# A nanobody against Nocardiopsis PqqD

The target was coenzyme PQQ synthesis protein D (PqqD) from Nocardiopsis: MTGFTPAPGVRYAGTDDGAMLLDLSAGKFFGLNPTAATMWRFLACGTSPEETALRLASDLGVSAEQLVEDVRSLTAALLDRGLLSEEVSAP

The starting binder was this nanobody: QVQLVESGGGLVQAGGSLRLSCAASERTYSGYAMGWFRQAPGKEREFVAAIGWSGDRTDYADSVKGRFTISRDNNKNTISLQMNSLKPEDTAVYYCAATVLSDLPRSREDVDHWGQGTQVTVSS

The site combined a strand, around the target's F30 and G31, with neighboring helices. The nanobody's CDR3 lay against the strand and the helical face running from S73 to R81. Its CDR1 met the target's A36, M39, V62, L67 and D70, while CDR2 touched N33. Residues are numbered sequentially along each chain, without an antibody numbering scheme.

All structures and binding changes here are a computational model's predictions, not experimental observations. A script chose the mutations, and each trial was made from and compared with the working design, the best one up to that point.

## CDR3 along the strand and beside R81

Trial 1 paired V100->I with S102->N in CDR3 and came out level in the prediction. Isoleucine covered the same target residues as valine: S73, L74 and A77. Serine had hydrogen-bonded to the backbone of the target's G31, whereas asparagine only grazed G31 and N33. The contacts do not explain why that loss cost nothing overall. The starting sequence remained the working design.

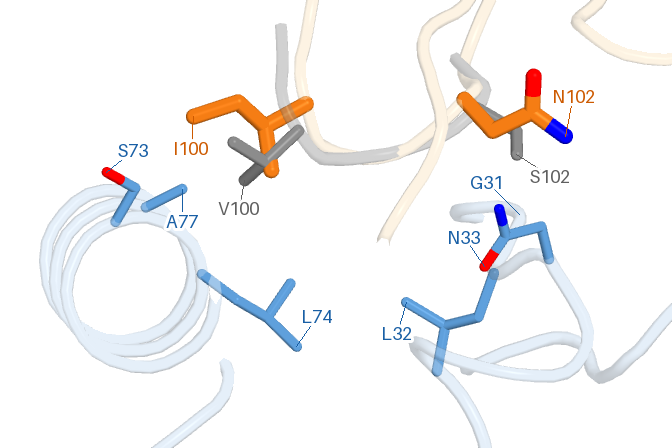
V100->I and S102->N near the target's G31, N33, S73, L74 and A77, with old side chains gray, new ones orange and target residues blue. Only one of the repeated predictions is pictured each time, with dashes for its possible hydrogen bonds; the description keeps to bonds found in a majority of the models.

Trial 2, S30->K in CDR1 with D110->S in CDR3, came out plainly behind in the prediction. The binder's S30 had rested against the target's A36 and M39, and D110 had made a backbone hydrogen bond to R81. The variant had no reliable pose, but a long, charged lysine may have been awkward beside those nonpolar side chains.

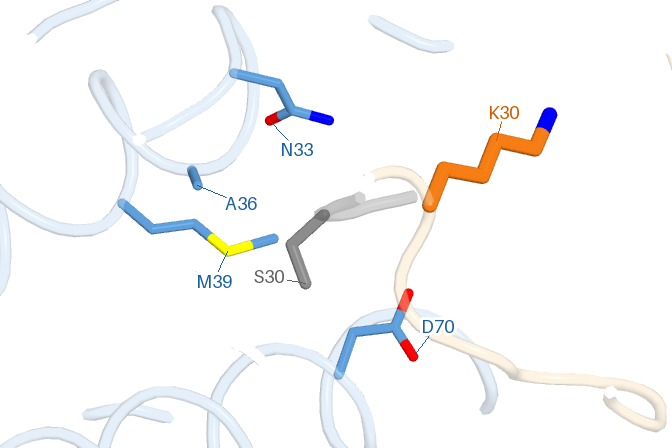
S30->K, overlaid on the earlier pose, near the target's N33, A36, M39 and D70.

With T99->N and D103->N in CDR3, trial 3 came out far ahead in the prediction. N99 kept threonine's hydrogen bond to the target's R81. D103 had simply leaned on the target's F30; N103 did so too, and added hydrogen bonds to the backbone of the target's F29 and G31. An amide can donate hydrogen bonds where a carboxylate cannot, which plausibly suited an exposed strand edge, although neither mutation was tested alone. The binder's S30 lost its contact with A36. Both asparagines entered the working design.

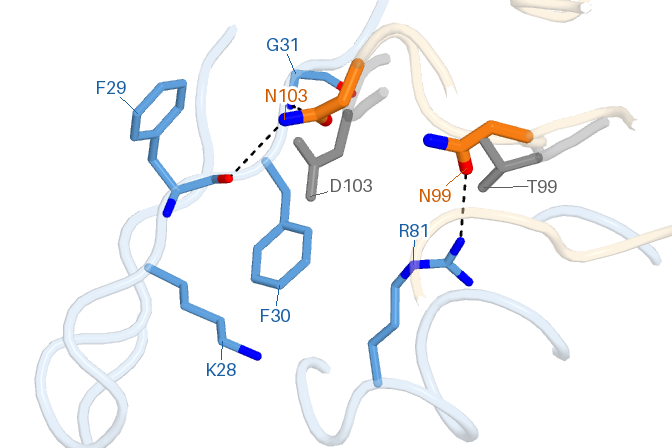
D103->N and T99->N near the target's F29, F30, G31 and R81.

Trial 4 combined N99->D and S102->F, and the prediction put it far behind. In the working design, N99 bonded to R81, while S102 sat against the target's G31 and hydrogen-bonded to the backbone of G31 and L32. No dependable pose emerged. Aspartate might have been expected to suit an arginine, so I suspect the bulky ring beside the strand, but the pair cannot settle that.

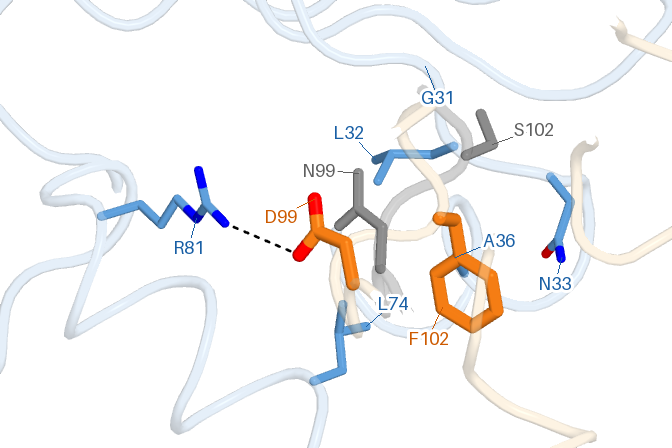
S102->F and N99->D near the target's G31, L32, N33 and R81.

S102->E with D112->R, both in CDR3, left trial 5 far behind in the prediction. The binder's D112 had formed a salt bridge with R81, despite lying close to the target's similarly charged D80. The model could not place the variant with confidence. Arginine would have faced R81 with another positive charge, and glutamate would have brought a negative one to the strand backbone; either could have hurt.

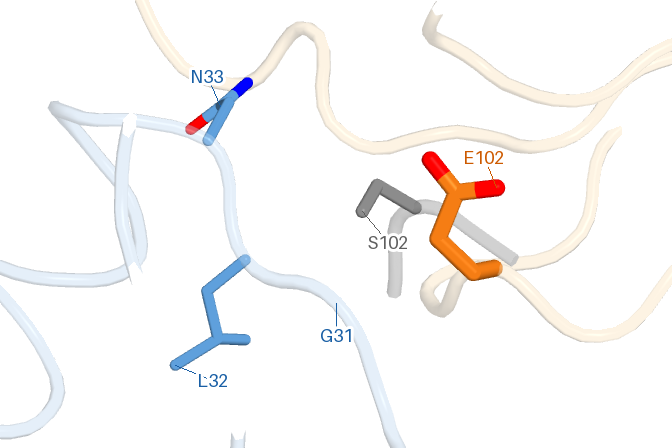
S102->E beside the target's G31, L32 and N33.

Trial 6 made E26->S in CDR1 and the reversion N99->T, and came out plainly behind in the prediction. Binder position 26 had no consistent target contact with either side chain, and threonine still hydrogen-bonded to R81. The contacts therefore did not explain the drop. It hinted that N99 was useful, though an indirect effect of removing E26 remained possible.

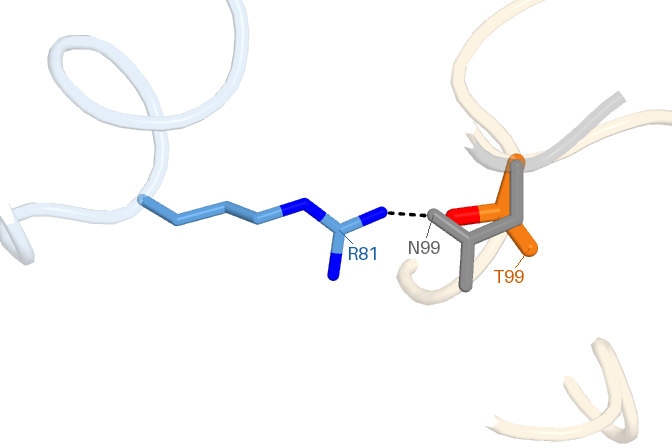
N99->T beside the target's R81.

Trial 7 brought together T28->K in CDR1 and N103->H in CDR3, landing far behind in the prediction. The binder's T28 had only brushed D70, while N103 had bonded to the strand at the target's F29 and G31. The variant's placement was uncertain. Histidine can hydrogen-bond too, but its rigid ring may not have reproduced the amide's geometry, and the lysine could have contributed to the loss.

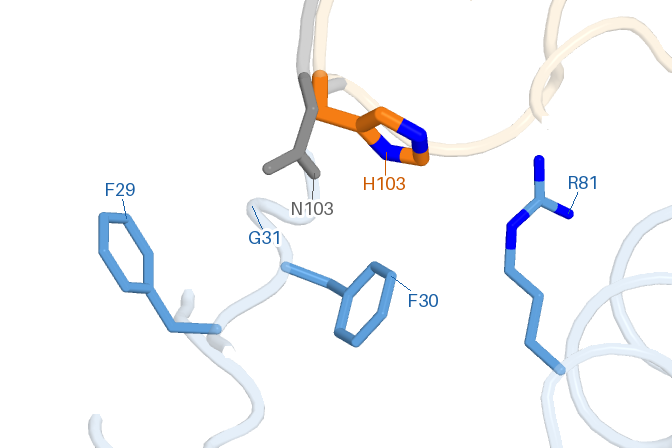
N103->H near the target's F29, F30, G31 and R81.

In trial 8, T28->S and D112->S came out plainly behind in the prediction. The binder's S28 gained a hydrogen bond to D70, but S112 hardly reached R81, and the salt bridge was gone. Elsewhere, the binder's Y29, S102 and E109 picked up contacts with the target's L60, L32 and R81, respectively, while V100 lost L74. The salt bridge seems to have been worth more than those gains and any relief from repulsion by D80.

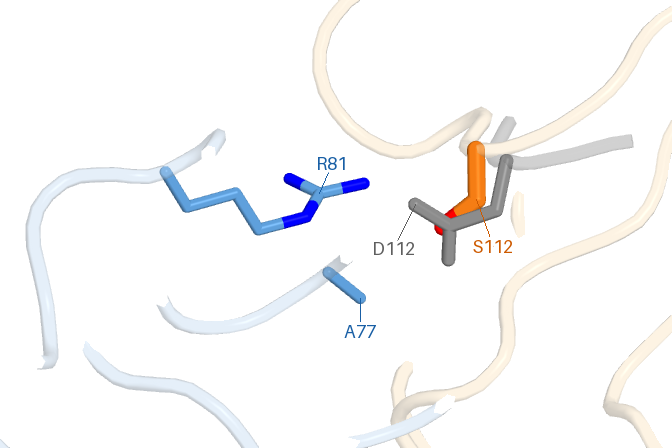
D112->S near the target's A77 and R81.

Trial 9, Y32->F in CDR1 with D112->Q, fell far behind in the prediction and gave no trustworthy pose. The binder's Y32 had made only glancing contact with S73. Glutamine remained polar but lacked the charge to pair with R81, consistent with a preference for an acid at 112. Losing the tyrosine hydroxyl may also have mattered.

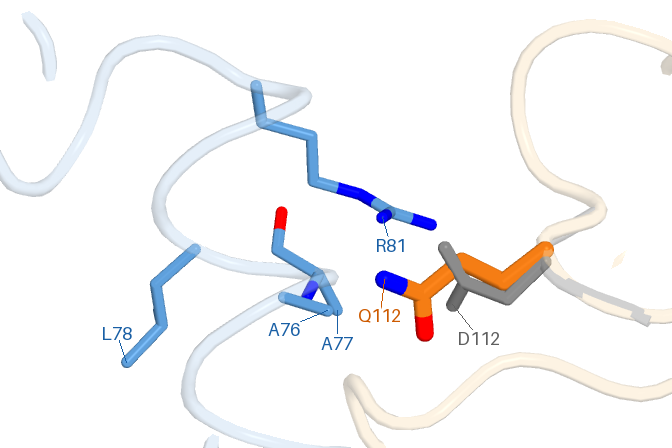
D112->Q, overlaid on the earlier pose, near the target's A77, L78 and R81.

## The helical surface and the neighboring strand

Trial 10 introduced Y29->N in CDR1 and W53->Q in CDR2, and came out plainly behind in the prediction. The binder's Y29 had packed against V62, Q66 and L67. Asparagine kept the backbone hydrogen bond to D70 and added another, but gave up that packing. W53 had covered the target's N33 and P34, whereas glutamine just skimmed N33. The binder's S30 and S102 also lost hydrogen bonds to D70 and L32, respectively. Smaller amides apparently could not replace the broad surfaces of the two aromatic rings.

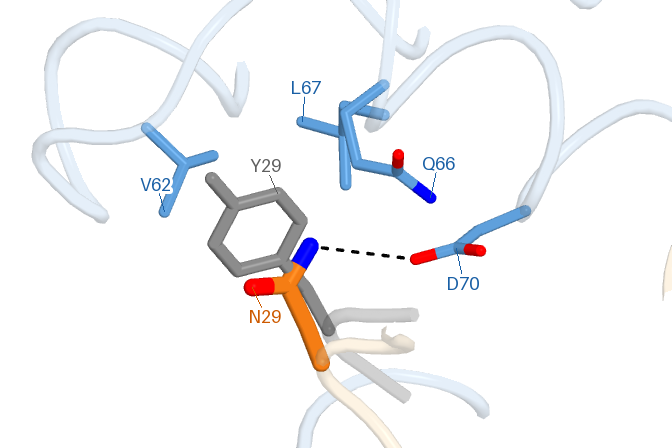
Y29->N near the target's V62, Q66, L67 and D70.

For trial 11, the CDR3 mutations S102->H and V111->L came out far behind in the prediction. The binder's V111 had no regular contact with the target, while S102 lay right against the strand. With no convincing pose to inspect, crowding by the histidine ring was my first guess, though leucine could have disturbed the loop itself.

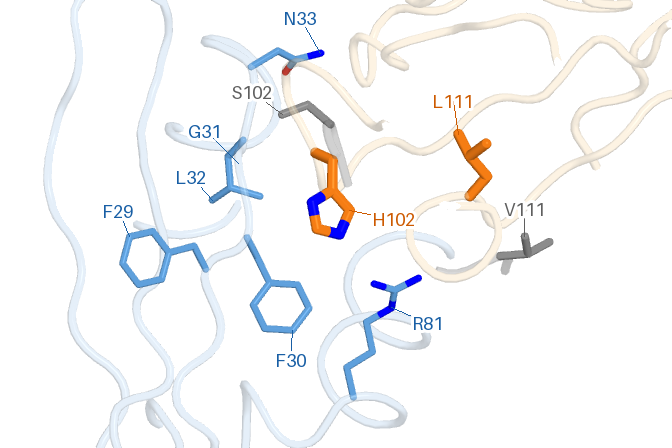
S102->H and V111->L near the target's F30, G31, L32 and R81.

Y29->F in CDR1 and V100->E in CDR3 put trial 12 plainly ahead in the prediction. The ring at binder position 29 left V62, Q66 and L67 and packed against T35, A36, M39 and D70. Without its hydroxyl, it may have better suited that partly nonpolar patch. E100 retained valine's contacts with S73 and A77 but lost L74, and formed no salt bridge.

The rest of CDR1 adjusted as well. The binder's T28 now packed against Q66 and hydrogen-bonded to D70 through backbone and side chain, while positions 29 and 30 lost their backbone bonds to D70, and S30 its backbone bond to N33. This rearrangement could explain the gain, but a contribution from E100 cannot be excluded. Both mutations joined the working design.

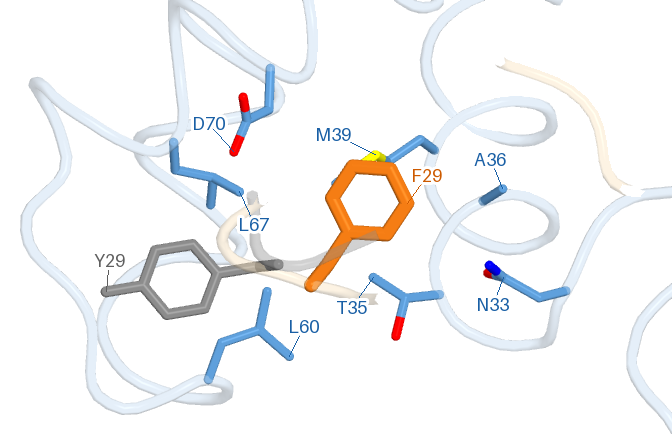
Y29->F near the target's T35, A36, M39, L67 and D70.

Trial 13 tried F29->L and N103->V, coming out far behind in the prediction with no settled pose. At binder position 29, leucine stayed hydrophobic but offered less surface to the target's T35, A36 and M39. Valine had no polar side-chain group to replace N103's bonds to the strand. Either loss could have been responsible.

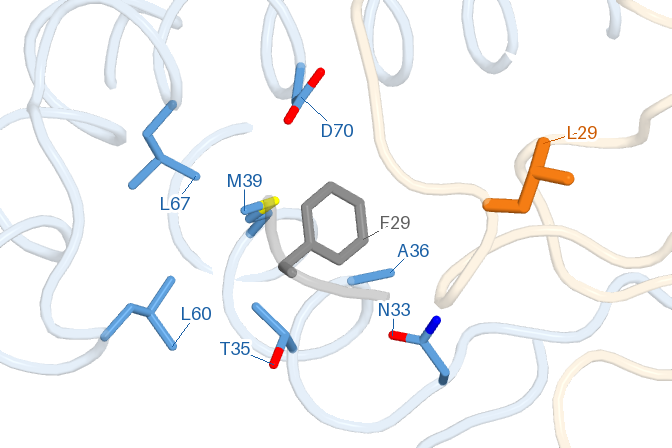
F29->L, overlaid on the earlier pose, near the target's T35, A36, M39 and D70.

The prediction placed trial 14, N99->S with L101->P in CDR3, far behind. The binder's L101 had packed against the target's F30, L78 and R81, linking strand and helix. The variant could not be positioned reliably. Proline would have shortened that hydrophobic reach and constrained the backbone next to S102, while serine may have fallen short of N99's bond to R81.

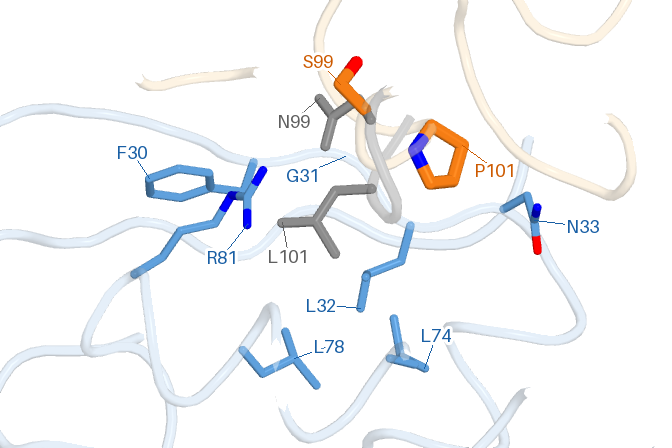
L101->P and N99->S, overlaid on the earlier pose, near the target's F30, G31, L78 and R81.

T28->A and L101->D sent trial 15 far behind in the prediction, without a credible pose. Alanine removed the hydroxyl with which the binder's T28 had bonded to D70. Aspartate would have put a charge against the target's F30 and L78, a cost that nearby R81 might not have repaid.

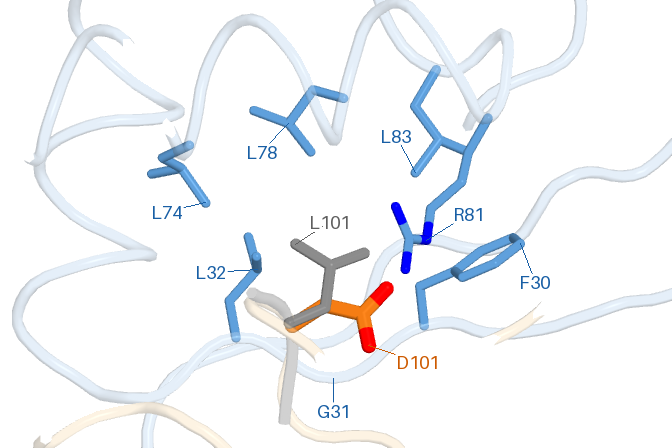
L101->D, overlaid on the earlier pose, near the target's F30, L78, R81 and L83.

## CDR1 at D70 and CDR3 at the strand edge

Trial 16 paired R27->D in CDR1 with S102->L and came out far behind in the prediction. The binder's R27 had lain against D70, so aspartate would have brought like charges together. Leucine would have put nonpolar bulk where serine bonded to the backbone at the target's G31 and L32. Both explanations remained inferences, since the pose was unresolved.

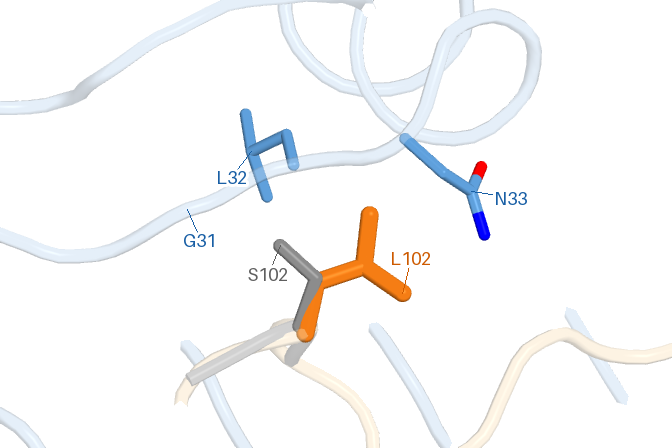
S102->L, overlaid on the earlier pose, beside the target's G31, L32 and N33.

With N99->Q and N103->S, trial 17 came out far behind in the prediction, and the model found no firm placement. Both side chains could still hydrogen-bond, but the one facing R81 was longer and the one facing the target's F29 and G31 was shorter. Reach may have mattered as much as polarity at one or both positions.

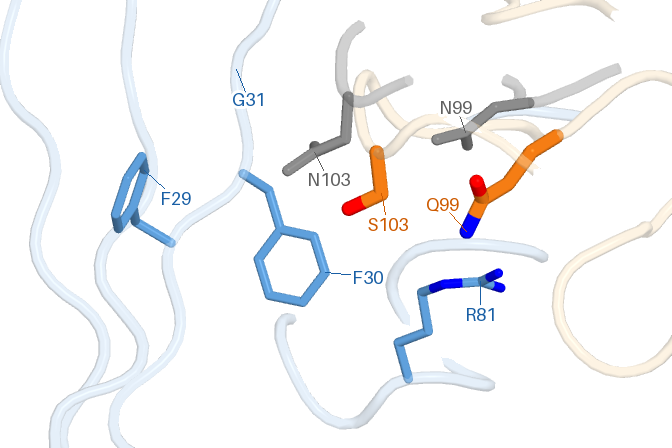
N103->S and N99->Q near the target's F29, F30, G31 and R81.

Trial 18 combined T28->S and S102->G, which the prediction put far behind, with no well-defined pose. Serine at binder position 28 had bonded to D70 in trial 8, though before CDR1 rearranged. Glycine removed S102's hydroxyl and would have loosened the backbone facing the strand. If it was responsible, smallness alone was insufficient at 102.

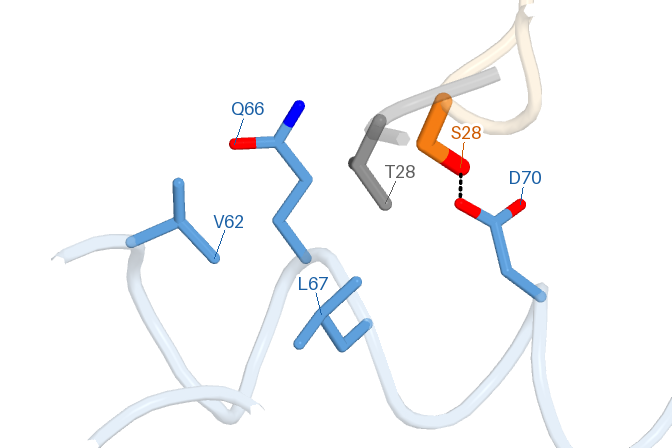
T28->S near the target's V62, Q66, L67 and D70.

R27->G with the reversion F29->Y left trial 19 far behind in the prediction, its pose in doubt. Glycine removed the arginine that had contacted D70, and tyrosine returned a hydroxyl to the ring lying against the target's A36 and M39. Earlier designs had accommodated tyrosine, so I suspect the loss of R27, or the combination, more than tyrosine alone.

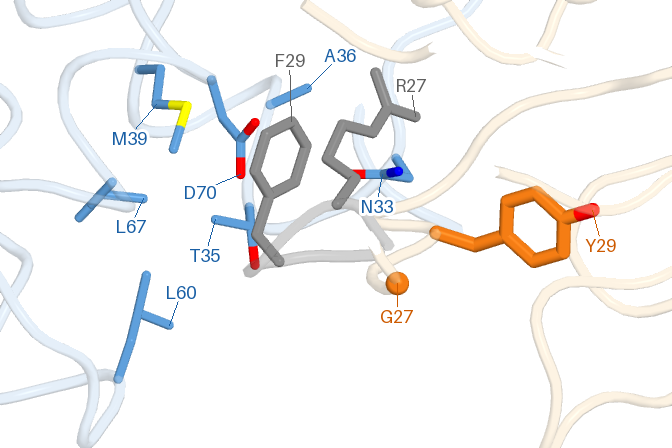
F29->Y and R27->G, overlaid on the earlier pose, near the target's T35, A36, M39 and D70.

## What this surface asks of a binder

The best design was that of trial 12, carrying Y29->F, T99->N, V100->E and D103->N. It came out far ahead of the start in the prediction, with a confidently modelled interface that also included a salt bridge from the binder's E109 to the target's K28.

Its sequence was: QVQLVESGGGLVQAGGSLRLSCAASERTFSGYAMGWFRQAPGKEREFVAAIGWSGDRTDYADSVKGRFTISRDNNKNTISLQMNSLKPEDTAVYYCAANELSNLPRSREDVDHWGQGTQVTVSS

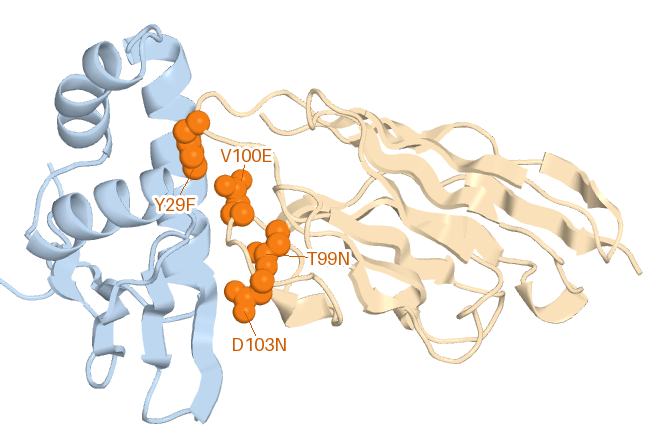
The final complex, with the target pale blue, the binder pale orange and side chains that differ from the start as orange spheres.

Because mutations came in pairs, each positional preference is an inference. Along the target's strand, the predictions favored compact polar side chains that could hydrogen-bond to the backbone: serine at binder position 102 and asparagine at 103. Asparagine at 102 was tolerated in one pairing, but every variant with a ring, leucine, glutamate or glycine there fell far behind.

Around the target's R81, they favored asparagine at binder position 99, aspartate at 112 for the salt bridge, and leucine at 101 to cover the target's F30 and L78. Position 100 was more permissive, accepting valine, isoleucine or glutamate in the backgrounds tried.

Across the remaining helical surface, they favored the binder's F29 against T35, A36 and M39, its R27 and T28 beside D70, and its W53 over N33 and P34. The changes to avoid, by these predictions, were removing or reversing the charge at 112, crowding the strand edge, putting proline or an acid at 101, and trading aromatic packing for small polar side chains.